The target is a TonB family protein from Rhodobacterales.

Target sequence: SASAGRAAARYPQAVNRHLSRLRRPSARFDGAAVIAFTVGPGGGLAALGVARSSGSAEFDGLALEHLRRAVPFPDPPPGAQLSYSVTVRGR

Starting nanobody (VHH), numbered sequentially along the chain: EVQLVESGGGLVQTGDSLRLSCAASGSTSGFDAMAWFRQAPGKQRELVARVTNGGFELYADFAKVRFTISRDTAKQTVYLQMSSLRPEDTAVYYCAVDLRNPLYWGQGTQVTVSS

In silico complex, binder last:
Amino acid sequence: SASAGRAAARYPQAVNRHLSRLRRPSARFDGAAVIAFTVGPGGGLAALGVARSSGSAEFDGLALEHLRRAVPFPDPPPGAQLSYSVTVRGR
Amino acid sequence: EVQLVESGGGLVQTGDSLRLSCAASGSTSGFDAMAWFRQAPGKQRELVARVTNGGFELYADFAKVRFTISRDTAKQTVYLQMSSLRPEDTAVYYCAVDLRNPLYWGQGTQVTVSS
């Protein structure tokens, strides 16, 4: 329905806002990792992985932990897009 | 009261690049974020990418690596650079802005990728 479609279309907005409120990792690394994730039932993480390495295994690990700290995500409405990626920057 | 005008769509071949633009106008004093969505025939409208005023970017899984969102805050303009285009990227691409309440949408720009 149009109402359900509107709610699902707003879910990425909620995800983005949720992530933007978290404290960023330390600014001592001059680079970025792209992290892919899938939101699961109740706002958990159904999947989490490095989509593009920063070039530092240490920083990639910090970026993954950044996403883990975001749990729980907002509860996704029916039909919502669940899989995303974000760029996590050190600086 | 907010008007969004998308441009840059067209017919291209597999592997091509396109850059979409969206300009926001009207009585807007600042958006929390700007975004691109797309809708293929018979499918639900889906996020492609979103960027906040602070520069925090969120991408749909299919868009990671191949697409880049960017924003010119001074011009209230958002761009989507699309590369390595595939036939499954064929859709109407919509600009959207987040103003606390409902998303405001543009009219869309058609992107058609032929094999």

All structures and changes in binding described here are predicted by computation rather than measured.

## Variant 1: Y59N

For binding to the target, Y59N is predicted to be inconsequential. Binder Y59 lies in CDR2 and forms a backbone-to-backbone hydrogen bond with S85, on a β-strand of the target. N59 keeps that bond. Because the contact uses only main-chain atoms, the aromatic ring appears dispensable. The starting design remains the incumbent, the best design so far, on which each new variant is built.

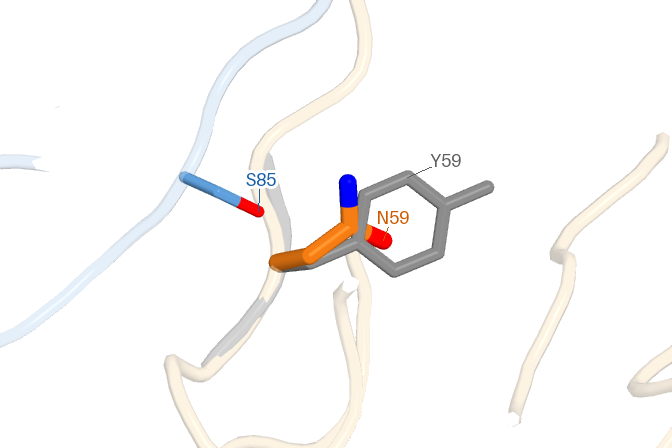
Y59N beside target S85, with the old side chain in gray, the new one in orange and the target's residues in blue. Here and below, any dashes link polar atoms that lie close in one sampled model; the text goes by what most predictions agree on, which may be fewer bonds.

## Variant 2: Y59W and D98E

Together, Y59W and D98E leave the nanobody a weaker binder in the prediction. In the incumbent, Y59 pairs with target S85, while D98 in CDR3 reaches the target's helix, packing against and hydrogen-bonding to Q13 and forming a salt bridge with R17.

The variant cannot be placed reliably on the target, so its new contacts are unknown. Tryptophan adds bulk, and glutamate holds its charge one methylene farther out than aspartate. Either could disturb the fit, and neither is kept.

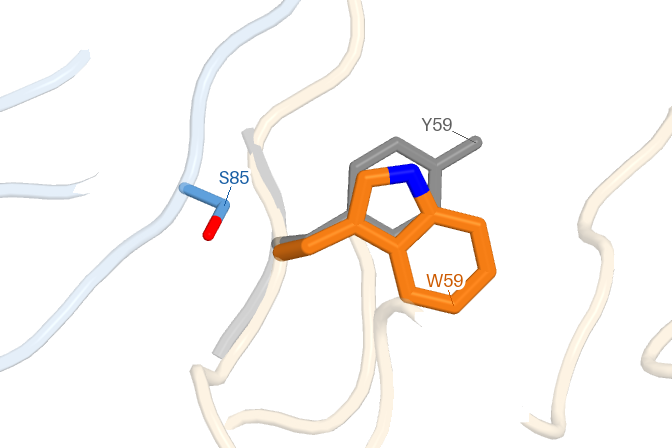
Y59W shown with target S85.

## Variant 3: L58I

Relative to the incumbent, L58I is predicted to bind worse. Binder L58, in CDR2, sits between the target's helix and sheet, touching P12, V15 and N16 on one side and the target's F37 and Y84 on the other. With isoleucine there, no dependable bound arrangement emerges.

The two residues are equally large and similarly hydrophobic, but isoleucine branches at the β-carbon, next to the backbone. This largely nonpolar pocket may therefore select for shape as well as hydrophobicity. L58 stays.

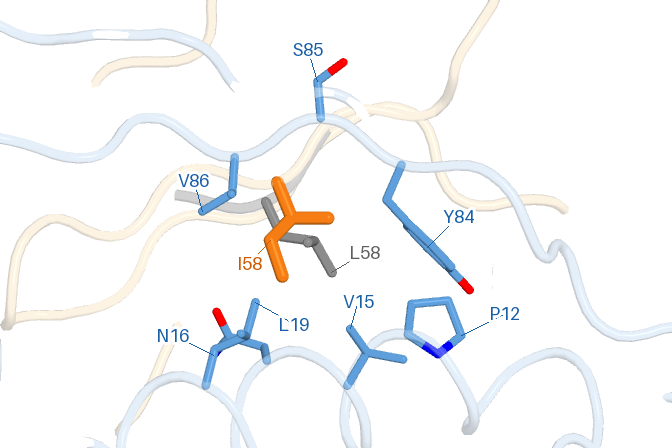
L58I among target P12, V15, N16, L19, Y84, S85 and V86.

## Variant 4: Y59D

Y59D is expected to weaken affinity for the target. The incumbent's backbone bond from Y59 to target S85 could in principle be made by aspartate too, but the variant's position on the target is uncertain.

The comparison with Y59N is useful. Asparagine is tolerated and has nearly the same shape, which points to the negative charge as a possible liability, although the contacts do not show why. A position that binds through its backbone can still be sensitive to its side chain. Y59 is retained.

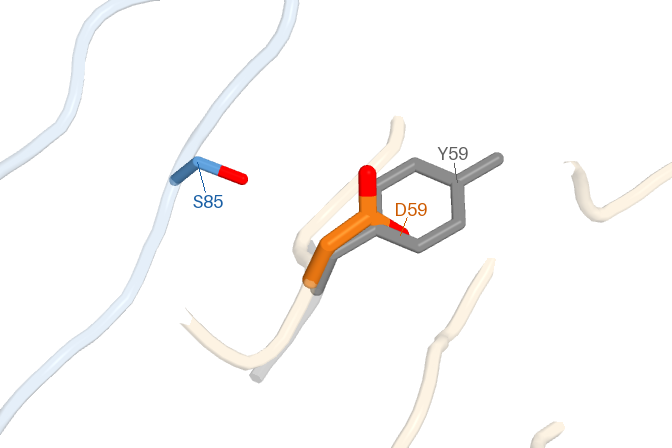
Y59D shown with target S85.

## Variant 5: L58V

When L58V is modeled, the complex with the target is destabilized. Binder L58 spans the pocket formed by target P12, V15, N16, F37 and Y84, whereas the valine variant has no convincing docked position. Valine is β-branched like isoleucine and also a carbon smaller. Both results suggest that the pocket suits leucine's branch farther from the backbone, and the incumbent is unchanged.

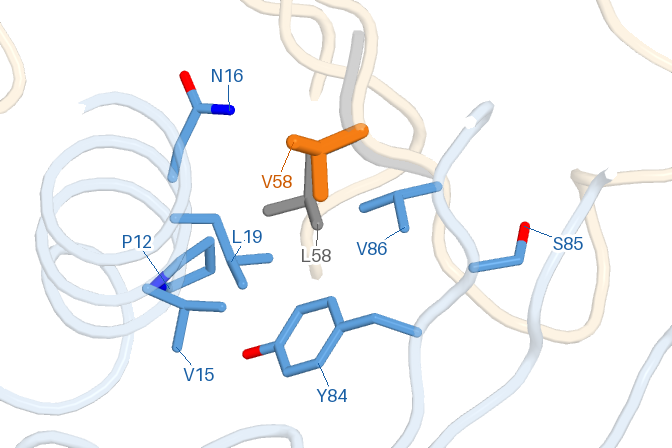
L58V laid onto the earlier design's pose, with target P12, V15, N16, L19, Y84, S85 and V86.

## Variant 6: P102E

Carrying P102E, the nanobody is expected to be a stronger binder than the incumbent. Binder P102, in CDR3, only grazes target R10, and E102 makes no persistent contact with the target. The new interaction appears next door, where binder N101 gains a hydrogen bond to target R17.

The benefit is therefore likely to be indirect. Removing proline's ring may let the loop settle differently, and a negative charge may suit this arginine-rich part of the target even without a fixed salt bridge. P102E is carried forward.

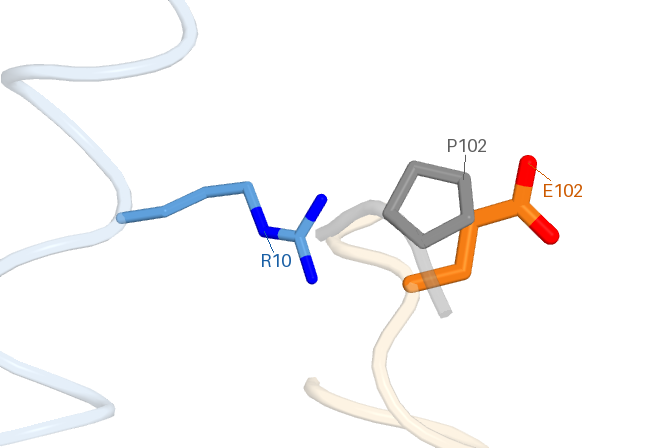
P102E shown with target R10.

## Variant 7: D32R and F56N

For binding to the target, the combination of D32R and F56N is predicted to be very harmful. In the incumbent, D32 in CDR1 lies at the fringe of target R17, and F56 in CDR2 rests on target L19, S20 and V86. The variant yields no trustworthy model of the complex.

Each substitution has a plausible cost. R32 brings a positive charge toward a target arginine, and N56 offers a small polar group to a mostly hydrophobic patch. Their effects cannot be separated, and both are discarded.

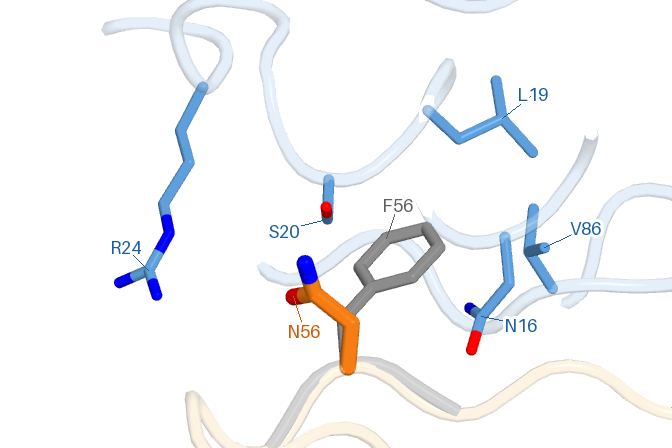
F56N laid onto the earlier design's pose, with target N16, L19, S20, R24 and V86.

## Variant 8: T52S

T52S leaves the nanobody a much weaker binder, according to the prediction. Binder T52, in CDR2, brushes target N16 and S20, and serine brushes only N16. Elsewhere, binder D98 loses its salt bridge with target R17, while binder R50 is relieved of its unfavorable proximity to that same arginine.

These changes suggest that removing a methyl group shifts how the binder meets the helix, but they do not readily explain so large a loss. The substitution is dropped.

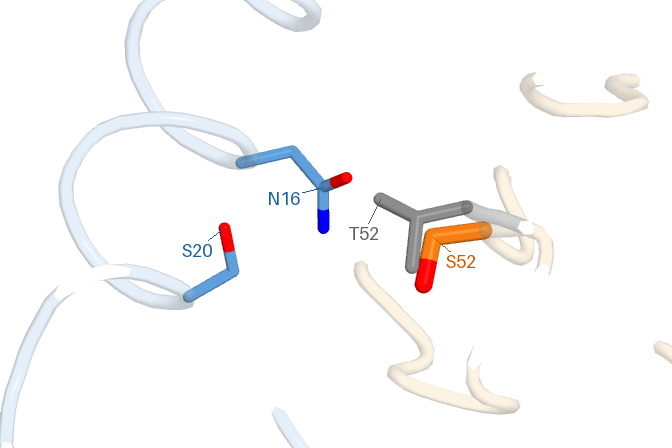
T52S shown with target N16 and S20.

## Variant 9: R50Q and F56M

Relative to the incumbent, the variant with R50Q and F56M is predicted to bind better. Both positions are in CDR2. Binder R50 packs against target Q13 and N16 and hydrogen-bonds to N16, but it also holds a positive charge near target R17. Q50 removes that charge and only lightly touches P12, Q13 and N16. M56 covers the same patch as phenylalanine: target L19, S20 and V86.

Other contacts shift too. Binder E57 gains a salt bridge with target R89, binder T52 and L103 now pack against target N16 and R10 respectively, and binder D61 loses its backbone bond to target S83. Relief of charge repulsion is a reasonable explanation, though methionine's flexibility may also contribute. Both substitutions enter the incumbent.

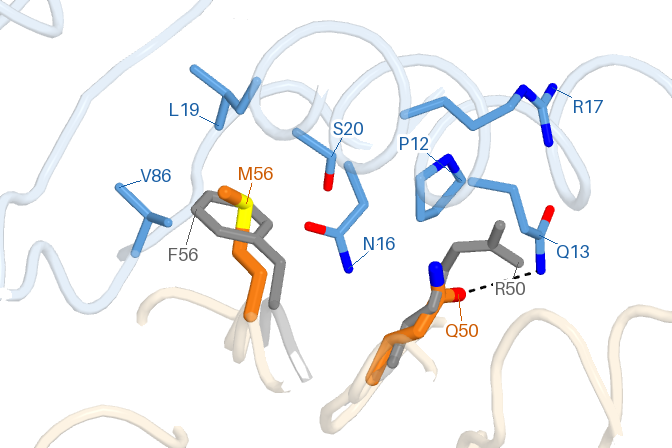
F56M and R50Q with target P12, Q13, N16, R17, L19, S20 and V86.

## Variant 10: L58W and Y59K

L58W with Y59K is expected to weaken affinity for the target severely. In the incumbent, L58 fills the pocket between helix and sheet, now also touching target V86, and Y59 pairs with target S85. No reliable binding geometry is found for the variant.

Tryptophan may be too large for a pocket that already disfavors isoleucine and valine. Lysine, however, adds a positive charge against an arginine-rich target and may share the responsibility. Neither is adopted.

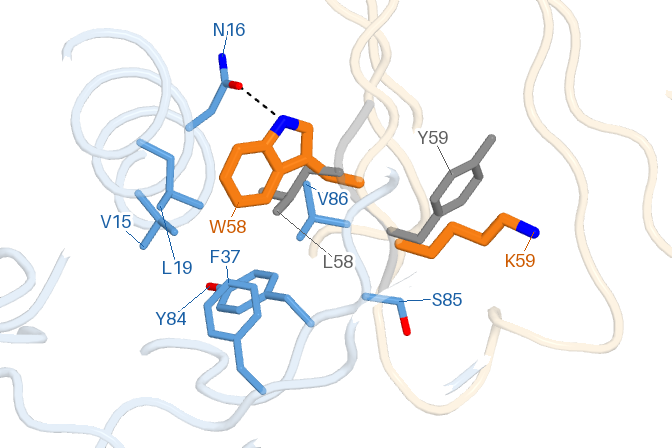
L58W and Y59K with target V15, N16, L19, F37, Y84, S85 and V86.

## Variant 11: T52D and N101E

When T52D and N101E are modeled together, the complex is stabilized. In CDR2, D52 keeps threonine's packing against target N16 and adds a hydrogen bond to it. In CDR3, N101 gives up its hydrogen bond to target R17, which E101 only skims.

A carboxylate is a good hydrogen-bond acceptor, which may explain why aspartate can serve at position 52 where serine does not. The two added negative charges may also complement the basic helix. Neither substitution is tested alone, so the credit belongs to the pair, and both are kept.

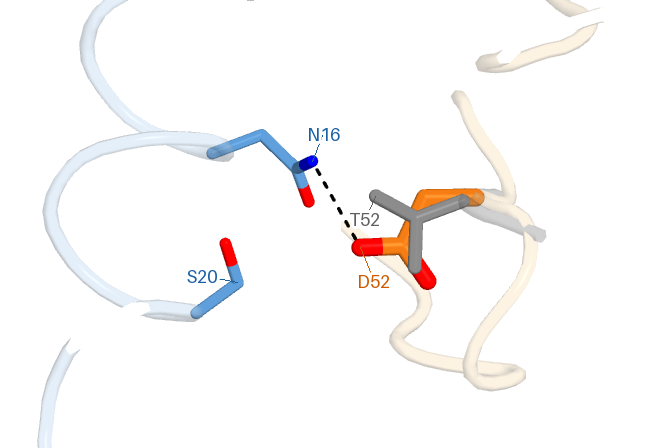
T52D shown with target N16 and S20.

## Variant 12: Q50Y

Carrying Q50Y, the nanobody is predicted to be a stronger binder than the incumbent. By this stage, binder Q50 packs against and hydrogen-bonds to target Q13. Tyrosine trades that bond for broader packing across P12, Q13 and N16. Its ring plausibly covers more of the helix without restoring the positive charge of the original arginine.

The surrounding interface adjusts. The binder's framework F37 gains contact with target A9, and binder G55 and E57 gain hydrogen bonds through their backbones to target R89 and T87 respectively. Binder D52 loses its contacts with target N16, and L58 no longer touches target P12. Y50 is carried forward.

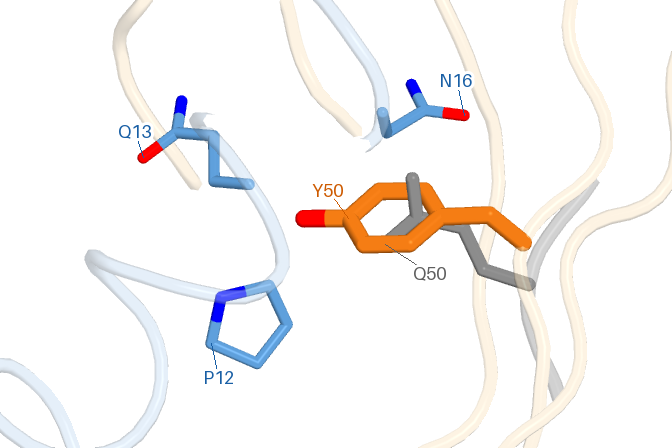
Q50Y shown with target P12, Q13 and N16.

## Variant 13: R100K and L103A

For binding to the target, R100K with L103A is predicted to make little difference. Both lie in CDR3. Binder R100 is only marginally in contact with target R17, and K100 has no steady partner. Binder L103 packs against target Q13, which the shorter alanine hardly reaches.

Binder D32 and D98 also lose their salt bridges with target R17, and binder F37 loses contact with target A9. The contacts do not explain why these losses cost so little, and they caution against treating every modeled salt bridge as essential. The incumbent stands.

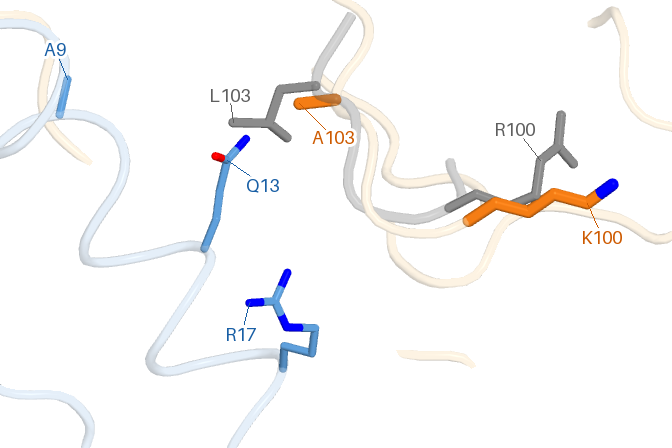
L103A and R100K with target A9, Q13 and R17.

## Variant 14: M56Y and E57L

M56Y and E57L together leave the nanobody a far weaker binder in the model. Y56 retains methionine's contacts with target L19, S20 and V86, and adds packing and a hydrogen bond to target H66. L57 keeps the backbone pairing and packing with target T87, but lacks glutamate's additional hydrogen bond to T87 and its salt bridge with R89.

Binder G55 also loses its bond to target R89, and Y50 slips off target P12. In CDR3, binder D98 and L103 gain packing against target Q13 and R10 respectively, and E101 forms a salt bridge with R17. These gains do not compensate. Losing the hold on R89 is a plausible cause, although tyrosine's bulk may contribute. Neither substitution is kept.

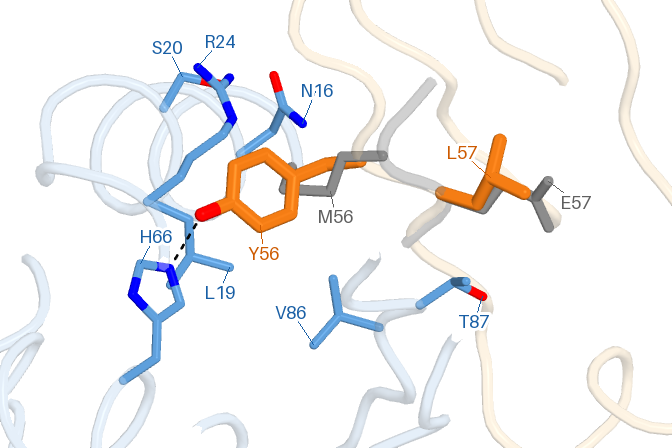
M56Y and E57L with target N16, L19, S20, R24, H66, V86 and T87.

## Variant 15: G55Y

Relative to the incumbent, G55Y is predicted to bind about the same. Binder G55, in CDR2, uses its backbone to hydrogen-bond with target R89, and Y55 does likewise. The ring finds no partner of its own, suggesting that there is room here but little for it to gain. Glycine stays.

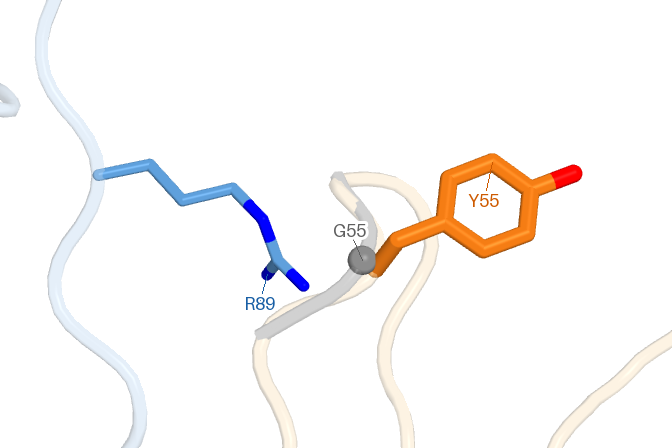
G55Y shown with target R89.

## Variant 16: M56I and E101N

M56I with E101N is expected to weaken affinity for the target. Binder M56 reaches target L19, S20 and V86, whereas I56 touches only S20. Binder E101 by now packs against target R17 and hydrogen-bonds through its backbone to Q13. N101 keeps the packing but hydrogen-bonds to R17 instead.

Binder D98 gains packing against target Q13. However, binder F37 and Y50 lose contact with target A9 and P12 respectively, and E57 loses one hydrogen bond to T87. The shorter, β-branched isoleucine seems unable to span the hydrophobic patch, but removing the negative charge at 101 may matter too. Both substitutions are set aside.

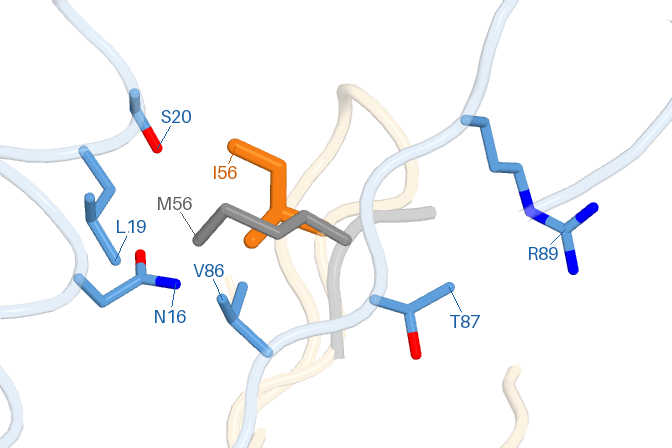
M56I with target N16, L19, S20, V86, T87 and R89.

## The final design and the target's preferences

The best design overall is variant 12, which differs from the start by R50Y, T52D, F56M, N101E and P102E. It is predicted to bind far better than the starting nanobody, and its interface is modeled with confidence.

Final sequence: EVQLVESGGGLVQTGDSLRLSCAASGSTSGFDAMAWFRQAPGKQRELVAYVDNGGMELYADFAKVRFTISRDTAKQTVYLQMSSLRPEDTAVYYCAVDLREELYWGQGTQVTVSS

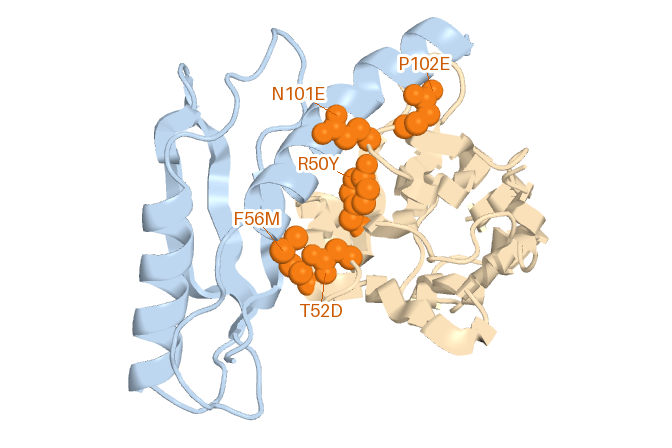
The whole final complex, with the target in pale blue, the binder in pale orange and the side chains that differ from the start as orange spheres.

The predictions favor a binder that pairs with the target's strand while covering the adjacent helix. Binder E57, Y59 and D61 make backbone bonds with target T87, S85 and S83. Between strand and helix, leucine is preferred at binder position 58, and a long hydrophobic side chain such as methionine suits position 56, over target L19 and V86. At position 50, uncharged tyrosine is favored against target P12, Q13 and N16. Framework residues F37, R45, L47 and W105 extend the binder's packing along the start of the helix.

Around this core, the predictions favor acidic binder residues. E57 pairs with target R89, D32 and D98 pair with R17, and D52 hydrogen-bonds to S20 in the final model. E101 and E102 add negative charge near the helix, although the benefit of E101 is seen only together with D52.

The clearest substitutions to avoid, by these predictions, are β-branched residues at binder position 58, aspartate at 59 and serine at 52. Evidence from paired substitutions also argues, less directly, against positive charge near target R17, shorter side chains at binder position 56 and removal of the carboxylate at 57.